# A nanobody against a YdhG-like protein

The target, a YdhG-like domain-containing protein from the Terrabacteria group: MMAAPASVEEYLVALPERQRVALGMLRKTIKAAAPGVTEAISYGMPAFKLNGRFLVSYAAFRNHCSLFPASEAVREALGEELKPYFTGKGTIRFSADEPLPGALVKRIVQVRIEEIAARSRR

The starting binder, a nanobody of 125 residues: QVQLVESGGGLVQAGGSLRLSCAASGRFFYQYAMGWFRQAPGKEREFVAAINMDGGSTYYADSVKGRFTISRDNAKNTVYLQMNSLKPEDTAVYYCAARDPFYDDYSSTSAVDYWGQGTQVTVSS

Predicted structure:
Amino acid sequence: MMAAPASVEEYLVALPERQRVALGMLRKTIKAAAPGVTEAISYGMPAFKLNGRFLVSYAAFRNHCSLFPASEAVREALGEELKPYFTGKGTIRFSADEPLPGALVKRIVQVRIEEIAARSRR
Amino acid sequence: QVQLVESGGGLVQAGGSLRLSCAASGRFFYQYAMGWFRQAPGKEREFVAAINMDGGSTYYADSVKGRFTISRDNAKNTVYLQMNSLKPEDTAVYYCAARDPFYDDYSSTSAVDYWGQGTQVTVSS
């Protein structure tokens, strides 16, 4: 019987090489775009939190990788640029062989930061 | 990777019950929604039931609602299908499936990353 990964490092090391490389690059890009972010495992998947609030999460599946959430704010801000990756349920789907462009990831993260900040002003 | 092994199939009389189990291995089990599909001879594989990652939401094909119950025990890496009031029409090979939880169509085989080997259920009249 196997437990869920205890850390993001443990999750990534268990992946096939192509997915490990792709998600490792994604992880680095998110960290660079969101100074002060912390990492955890949620539902067995890597998650980033900012100021105690959920920022983004990502995972590898057999034939693709996913980044989430594609919140309404994210979809509105990115529009057509996001459309090739959006699956209709608030996730952004990509292949390990065709990773999300870093600039797109940075914009997604920035929109999420602004979303979190707007909620905190209540 | 996830490996799935079904058990609990067999021969049962109409009106009877069976409980199927699906033992999962691999540390990625927790990120998957799980489901059961079935395939009768000469037919396409069809959706039976699905359950989300934490067991909070369940979904059933109309033909099994009220008779079948899906559940999961994440501490044991196991998914169950309790089948009550069995009918000859339930005769099929039953497959456990690990599926992308973010795919909208729970009945789609396209969302399934891993299949079990199947277990035969035969319901005699």

The site combines the target's N-terminal tail and first helix, a loop bearing Y43 and G44, and strands bearing F61, H64 and F68, with R62 in a connecting turn. The binder's CDR1 lies toward the tail and helix, CDR2 meets the loop, and CDR3 reaches over the strands. Residues are numbered sequentially along each chain, without an antibody numbering scheme.

All structures and binding outcomes here are computer predictions, and none has been measured. Each variant is made from, and compared with, the best design so far, called the template.

## Around the target's F61 and R62

The edit Y32K, in CDR1, makes the modelled interaction much weaker. The binder's Y32 rests against the target's F61, whereas with lysine the model finds no reliable binding arrangement. A flexible, charged chain is probably a poor substitute for a ring beside this aromatic surface. The starting design remains the template.

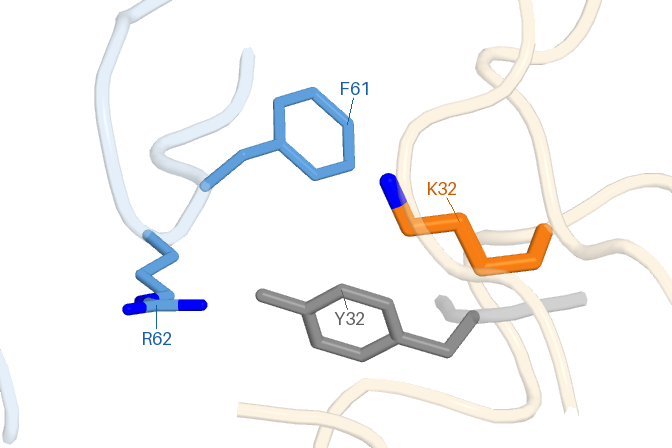
Y32K near the target's F61 and R62, with the old side chain in gray, the new one in orange and target residues in blue. Here and below, any dashes link polar atoms that lie close in one sampled model; the text follows the consensus of the predictions, so the two can differ.

With Y114V, in CDR3, predicted affinity is far lower, and the edit is dropped. The binder's tyrosine lies against the target's R62, and an aromatic face is a good partner for arginine's flat, charged end. Valine has neither the ring nor the reach, which may contribute to the uncertain placement of this variant.

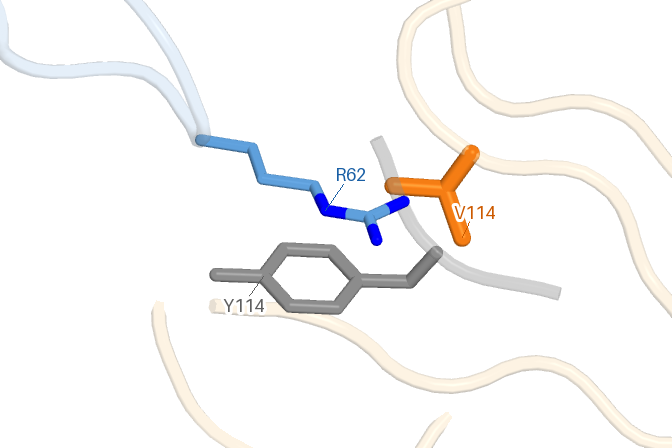
Y114V beside the target's R62.

F102L, also in CDR3, leaves computed binding about the same. Leucine touches the target's F61, F68 and T91, as phenylalanine does, and adds a backbone hydrogen bond to T91. Elsewhere, the binder's R27 loses its contact with the target's P5 and its salt bridge to E10, and framework residue N77 loses a hydrogen bond to the target's M2 backbone. An aliphatic side chain evidently can serve here, but without a net gain the template keeps F102.

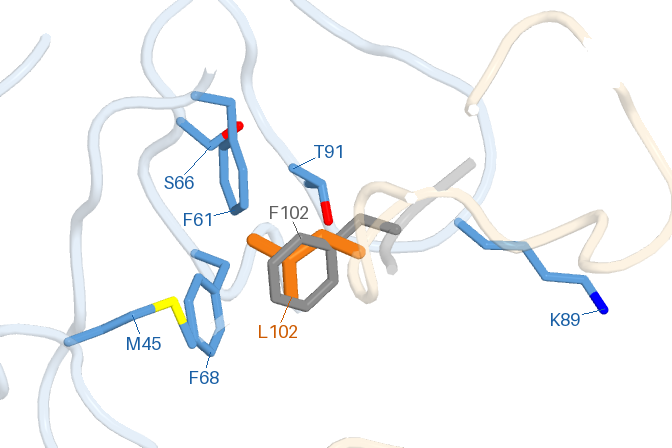
F102L among the target's M45, F61, S66, F68, K89 and T91.

The CDR3 pair F102P/D104Y is predicted to bind much more weakly. In the template, F102 covers its largely hydrophobic patch and D104 lies against the target's K89; the variant has no dependable fit. Proline restricts the backbone, and tyrosine removes a negative charge next to a lysine. Either could be responsible, and neither is kept.

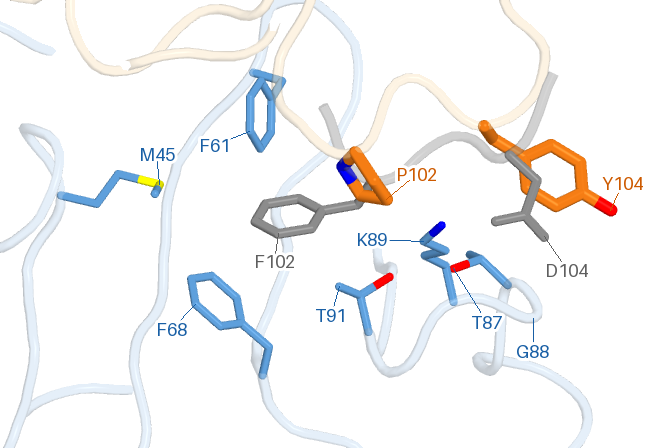
F102P/D104Y laid onto the template's pose, near the target's F61, F68, K89 and T91.

For D113T, computed binding goes down sharply. The binder's D113, in CDR3, sits against the target's R62, with hydrogen bonds involving the backbone of each residue. Threonine is polar, but uncharged and branched close to the main chain, so it may be unable to preserve that geometry. The model cannot place the variant with any certainty, and D113 stays.

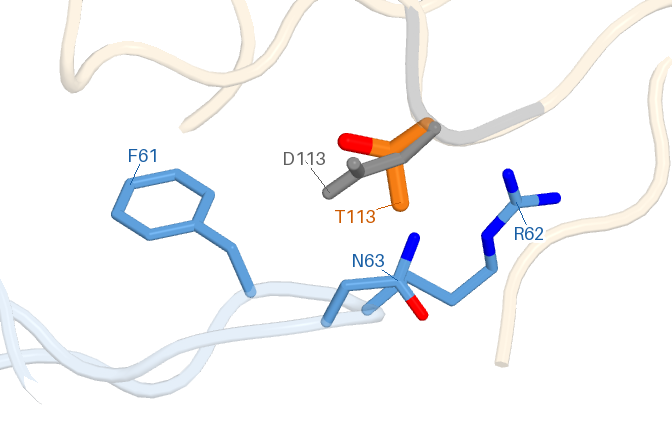
D113T laid onto the template's pose, by the target's F61, R62 and N63.

## The strand face and its flanks

Under D100F, the modelled interaction gets far weaker. The binder's D100, in CDR3, forms a hydrogen bond with the target's H64. Phenylalanine cannot make that bond and brings a bulky ring into a partly polar spot, a plausible reason why no clear complex emerges. The template is unchanged.

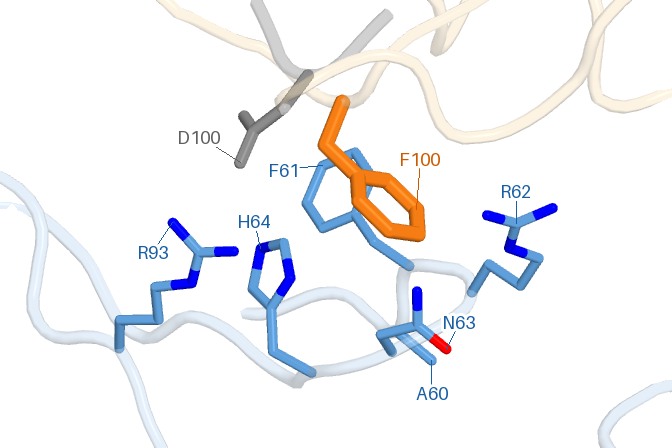
D100F laid onto the template's pose, near the target's F61, H64 and R93.

Combining Y32I/D113V gives a much lower predicted affinity. The edits replace the binder's ring against the target's F61 and its carboxylate beside R62 with branched hydrocarbons, and the binding mode becomes uncertain. Both positions have already proved sensitive alone, so the loss cannot be assigned to one. The pair is discarded.

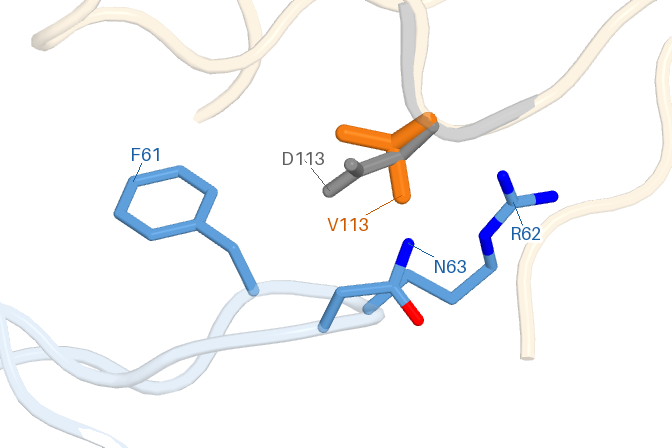
D113V, from Y32I/D113V, laid onto the template's pose near the target's F61, R62 and N63.

The D100E variant is predicted to bind more tightly. Glutamate keeps the hydrogen bond to the target's H64, adds one to S66, forms a salt bridge with R93 and lies against F61. Its extra methylene apparently carries the same charge to partners that aspartate cannot reach. Together with D100F, this suggests that both chemistry and length matter. Although the binder's R27 slips from the target's P5, and F102 from T91, this variant becomes the template.

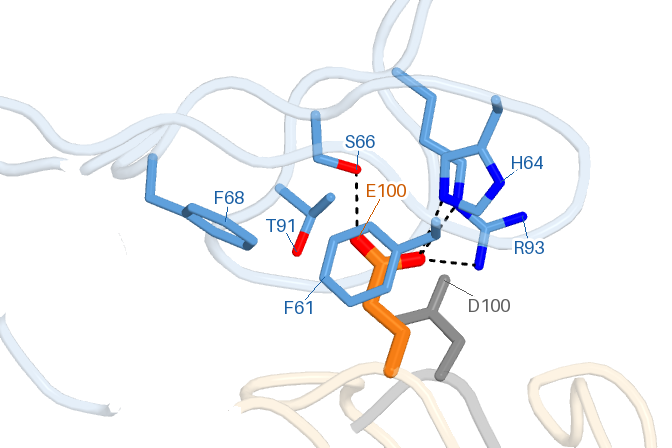
D100E with the target's F61, H64, S66, F68, T91 and R93.

## CDR1 and the surface beside the target's Y43

G26V, at the start of CDR1, sends computed binding far down. The binder's glycine only grazes the target's M2, so lost contact does not explain why the valine variant lacks a reliable fit. Glycine allows backbone angles that valine resists, and the loop may depend on them. G26 is retained.

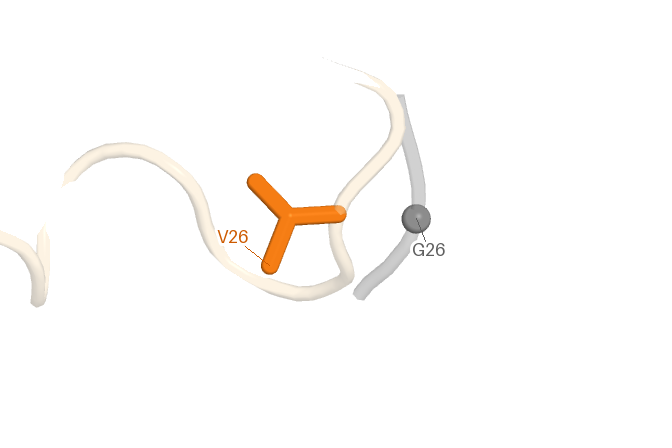
G26V laid onto the template's pose, with no target residue close enough to be drawn.

With Y32S/F102W, predicted affinity is again much lower. Serine removes the binder's ring from the target's F61, while tryptophan enlarges the side chain that meets F68. The model settles on no convincing complex. Lost packing at 32 would fit the earlier variants, but crowding at 102 is also possible. Neither edit is carried forward.

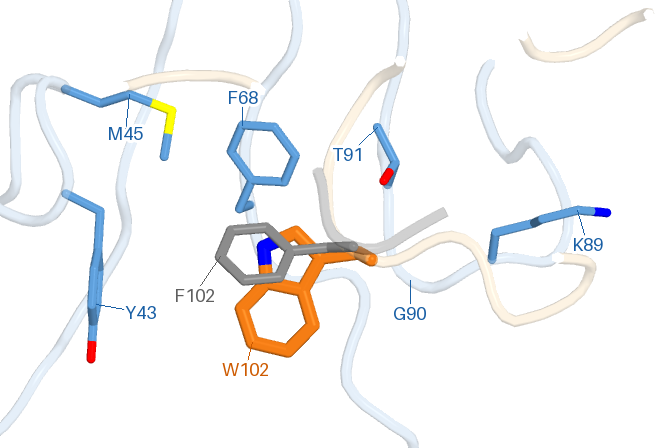
F102W, from Y32S/F102W, near the target's Y43, M45, F68, K89 and T91.

The modelled interaction gets weaker with D54Y/F102M. In CDR2, Y54 touches the target's Y43 just as aspartate does, and in CDR3, M102 keeps the contact with F68. The binder's Y103 takes over from D104 against the target's K89. Losing an acidic neighbour for that lysine, or a rigid ring at 102, could be costly, but such similar contacts give no clear explanation. The template stands.

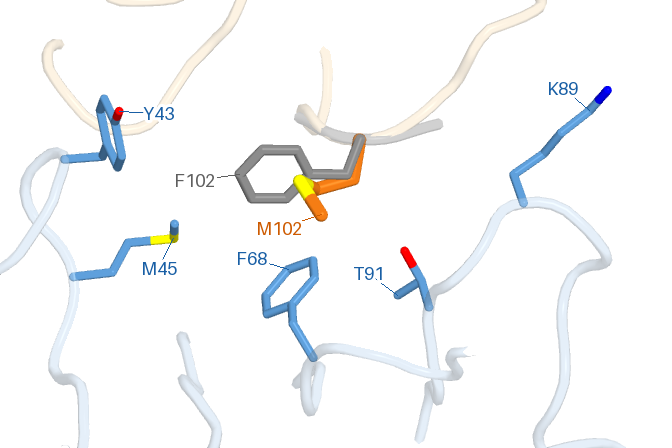
F102M, from D54Y/F102M, near the target's Y43, M45, F68, K89 and T91.

Q31L, in CDR1, is predicted to bind far more weakly and is set aside. The binder's Q31 fits against the target's M45 and F61 while hydrogen-bonding to Y11 and the backbone of A60. Leucine is of similar size but has no amide, and the variant cannot be placed reliably. Hydrophobic packing alone seems insufficient here.

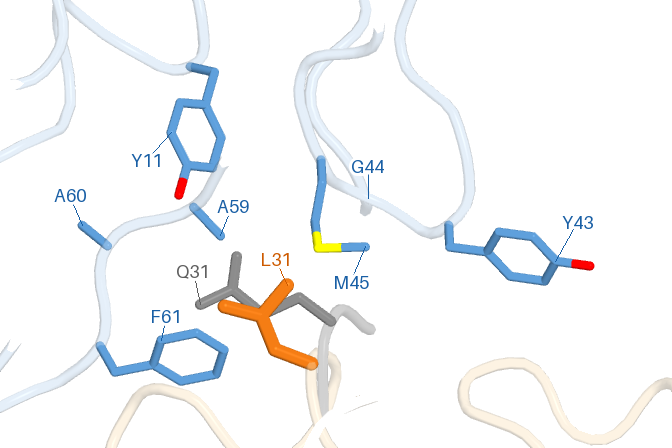
Q31L among the target's Y11, M45, A59, A60 and F61.

Q31W at the same position makes computed binding fall steeply, so glutamine stays. Tryptophan leaves the arrangement of the complex unresolved. Its ring can donate a hydrogen bond, but it is large and cannot both donate and accept as an amide does. Both replacements suggest that the target's Y11 and A60 need a slender polar partner.

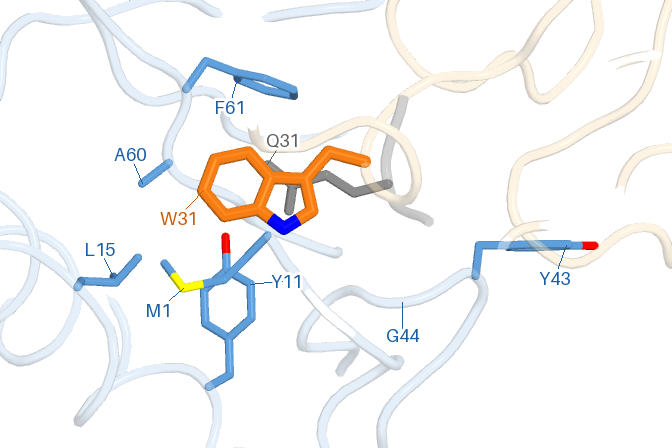
Q31W near the target's Y11, L15, Y43, A60 and F61.

## The target's tail and the edges of the site

For Y30I/A111L, predicted affinity is higher. In CDR1, Y30 lies on the target's A3 and A4, whereas isoleucine meets G44. In CDR3, A111 only brushes the target's R93, and leucine has no persistent contact. Meanwhile, the binder's R27 regains the target's P5 and hydrogen-bonds to the A3 backbone, and F102 reaches M45. A smaller residue at 30 may let the tail settle against R27, although the two edits are not separated. Both enter the template.

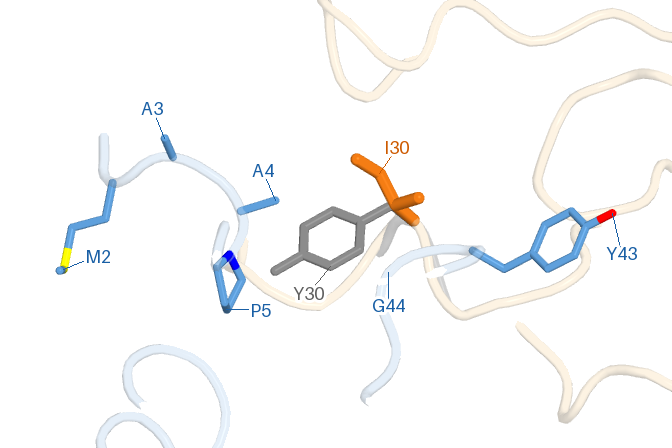
Y30I, from Y30I/A111L, between the target's M2 to P5 segment and its Y43 and G44.

The CDR3 edits D105E/Y114F make the modelled interaction much weaker. D105 has no lasting target contact, and glutamate merely skims the target's R93; F114 still lies on R62, as tyrosine does. The binder's P101 and Y103 gain contact with the target's F68, and Y103 with G90. However, its R27 loses the target's A3 and P5, and its F28 loses L15. This suggests a shift toward CDR3 at the expense of CDR1, though which edit causes it is unknown. Conservative as they look, both are dropped.

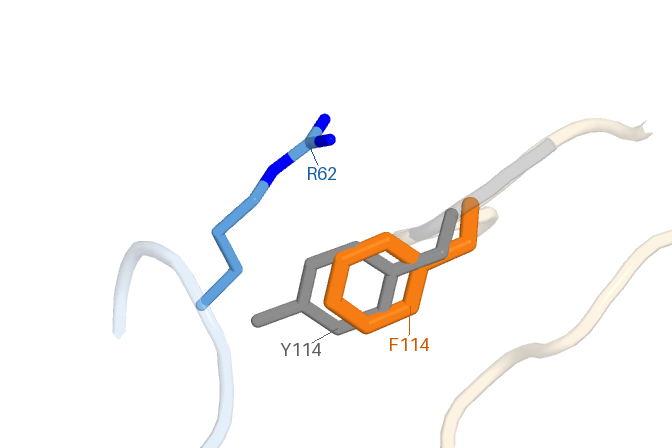
Y114F, from D105E/Y114F, beside the target's R62.

With I30L, the modelled interaction gets stronger. Isoleucine sits against the target's G44, while leucine only lightly touches A4, Y43 and G44, so direct packing does not account for the gain. Farther away, the binder's Y103 comes to rest on the target's T87. Moving the branch away from the backbone may ease CDR1 and let the whole binder seat differently. L30 joins the template.

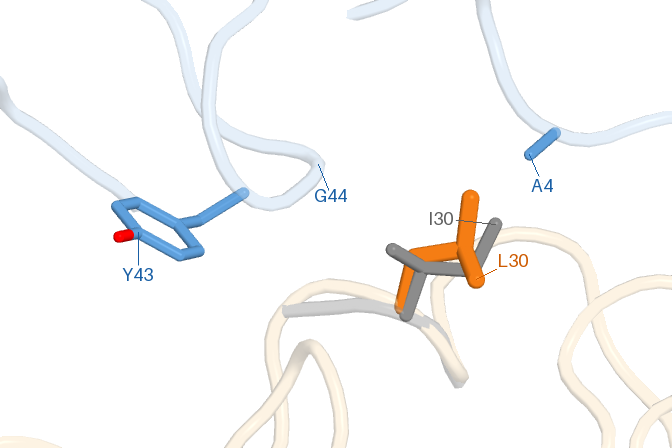
I30L near the target's A4, Y43 and G44.

L30G/F102R is predicted to bind much more weakly, and the template is kept. Glycine removes the binder's light contacts at 30 and may loosen CDR1. Arginine replaces the ring on the target's F68 with a positive charge, on a face that already carries K89 and R93. Either change could explain why the model finds no dependable complex.

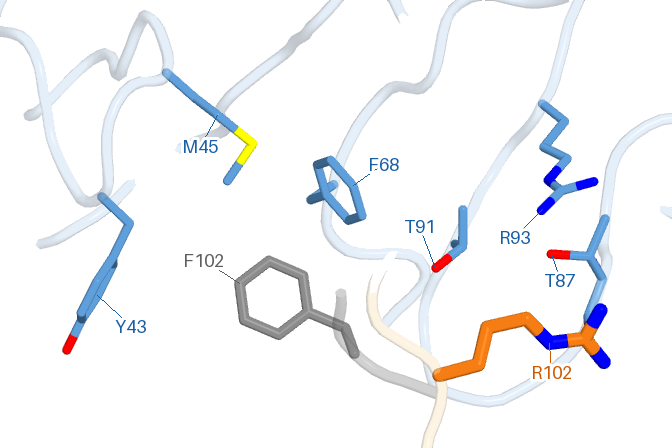
F102R, from L30G/F102R, near the target's M45, F68, T87, T91 and R93.

## What this target wants from a binder

The best design carries Y30L/D100E/A111L and is predicted to bind far more tightly than the starting nanobody, with a well-defined modelled interface.

Its sequence: QVQLVESGGGLVQAGGSLRLSCAASGRFFLQYAMGWFRQAPGKEREFVAAINMDGGSTYYADSVKGRFTISRDNAKNTVYLQMNSLKPEDTAVYYCAAREPFYDDYSSTSLVDYWGQGTQVTVSS

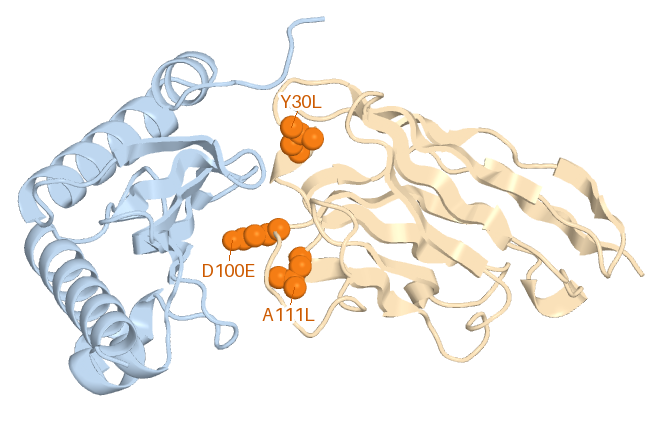
The final complex, with the target in pale blue, the binder in pale orange and side chains that differ from the start as orange spheres.

The predictions favor a binder that surrounds the target's F61 with both packing and precise polar contacts. The binder's Q31 supplies an amide for the target's Y11 and A60, while Y32 and P101 lie against F61 itself. At binder position 100, they favor glutamate, long enough to engage the target's H64, S66 and R93. Beside the target's R62, they favor keeping D113 and Y114.

Around this centre, the binder's F102 covers the target's F68, and leucine performed comparably in the starting background. A medium-sized aliphatic residue suits position 30, with leucine preferred to isoleucine, and the CDR1 loop appears to need G26. The contribution of L111 is unresolved.

The binder's R27 and F28 hold the target's tail and first helix, M53 and D54 meet its Y43, and Y103 and D104 meet its T87, T91 and K89. None of these binder positions was edited alone, so their roles rest on modelled contacts.

The predictions argue against hydrophobic replacements at 31, a ring at 100, and giving up the rings at 32 and 114 or the aspartate at 113. Proline, tryptophan, methionine and arginine at 102 are suspect, but appeared only alongside other edits. Overall, they favor modest adjustments of side-chain length and shape that keep CDR1 and CDR3 seated together.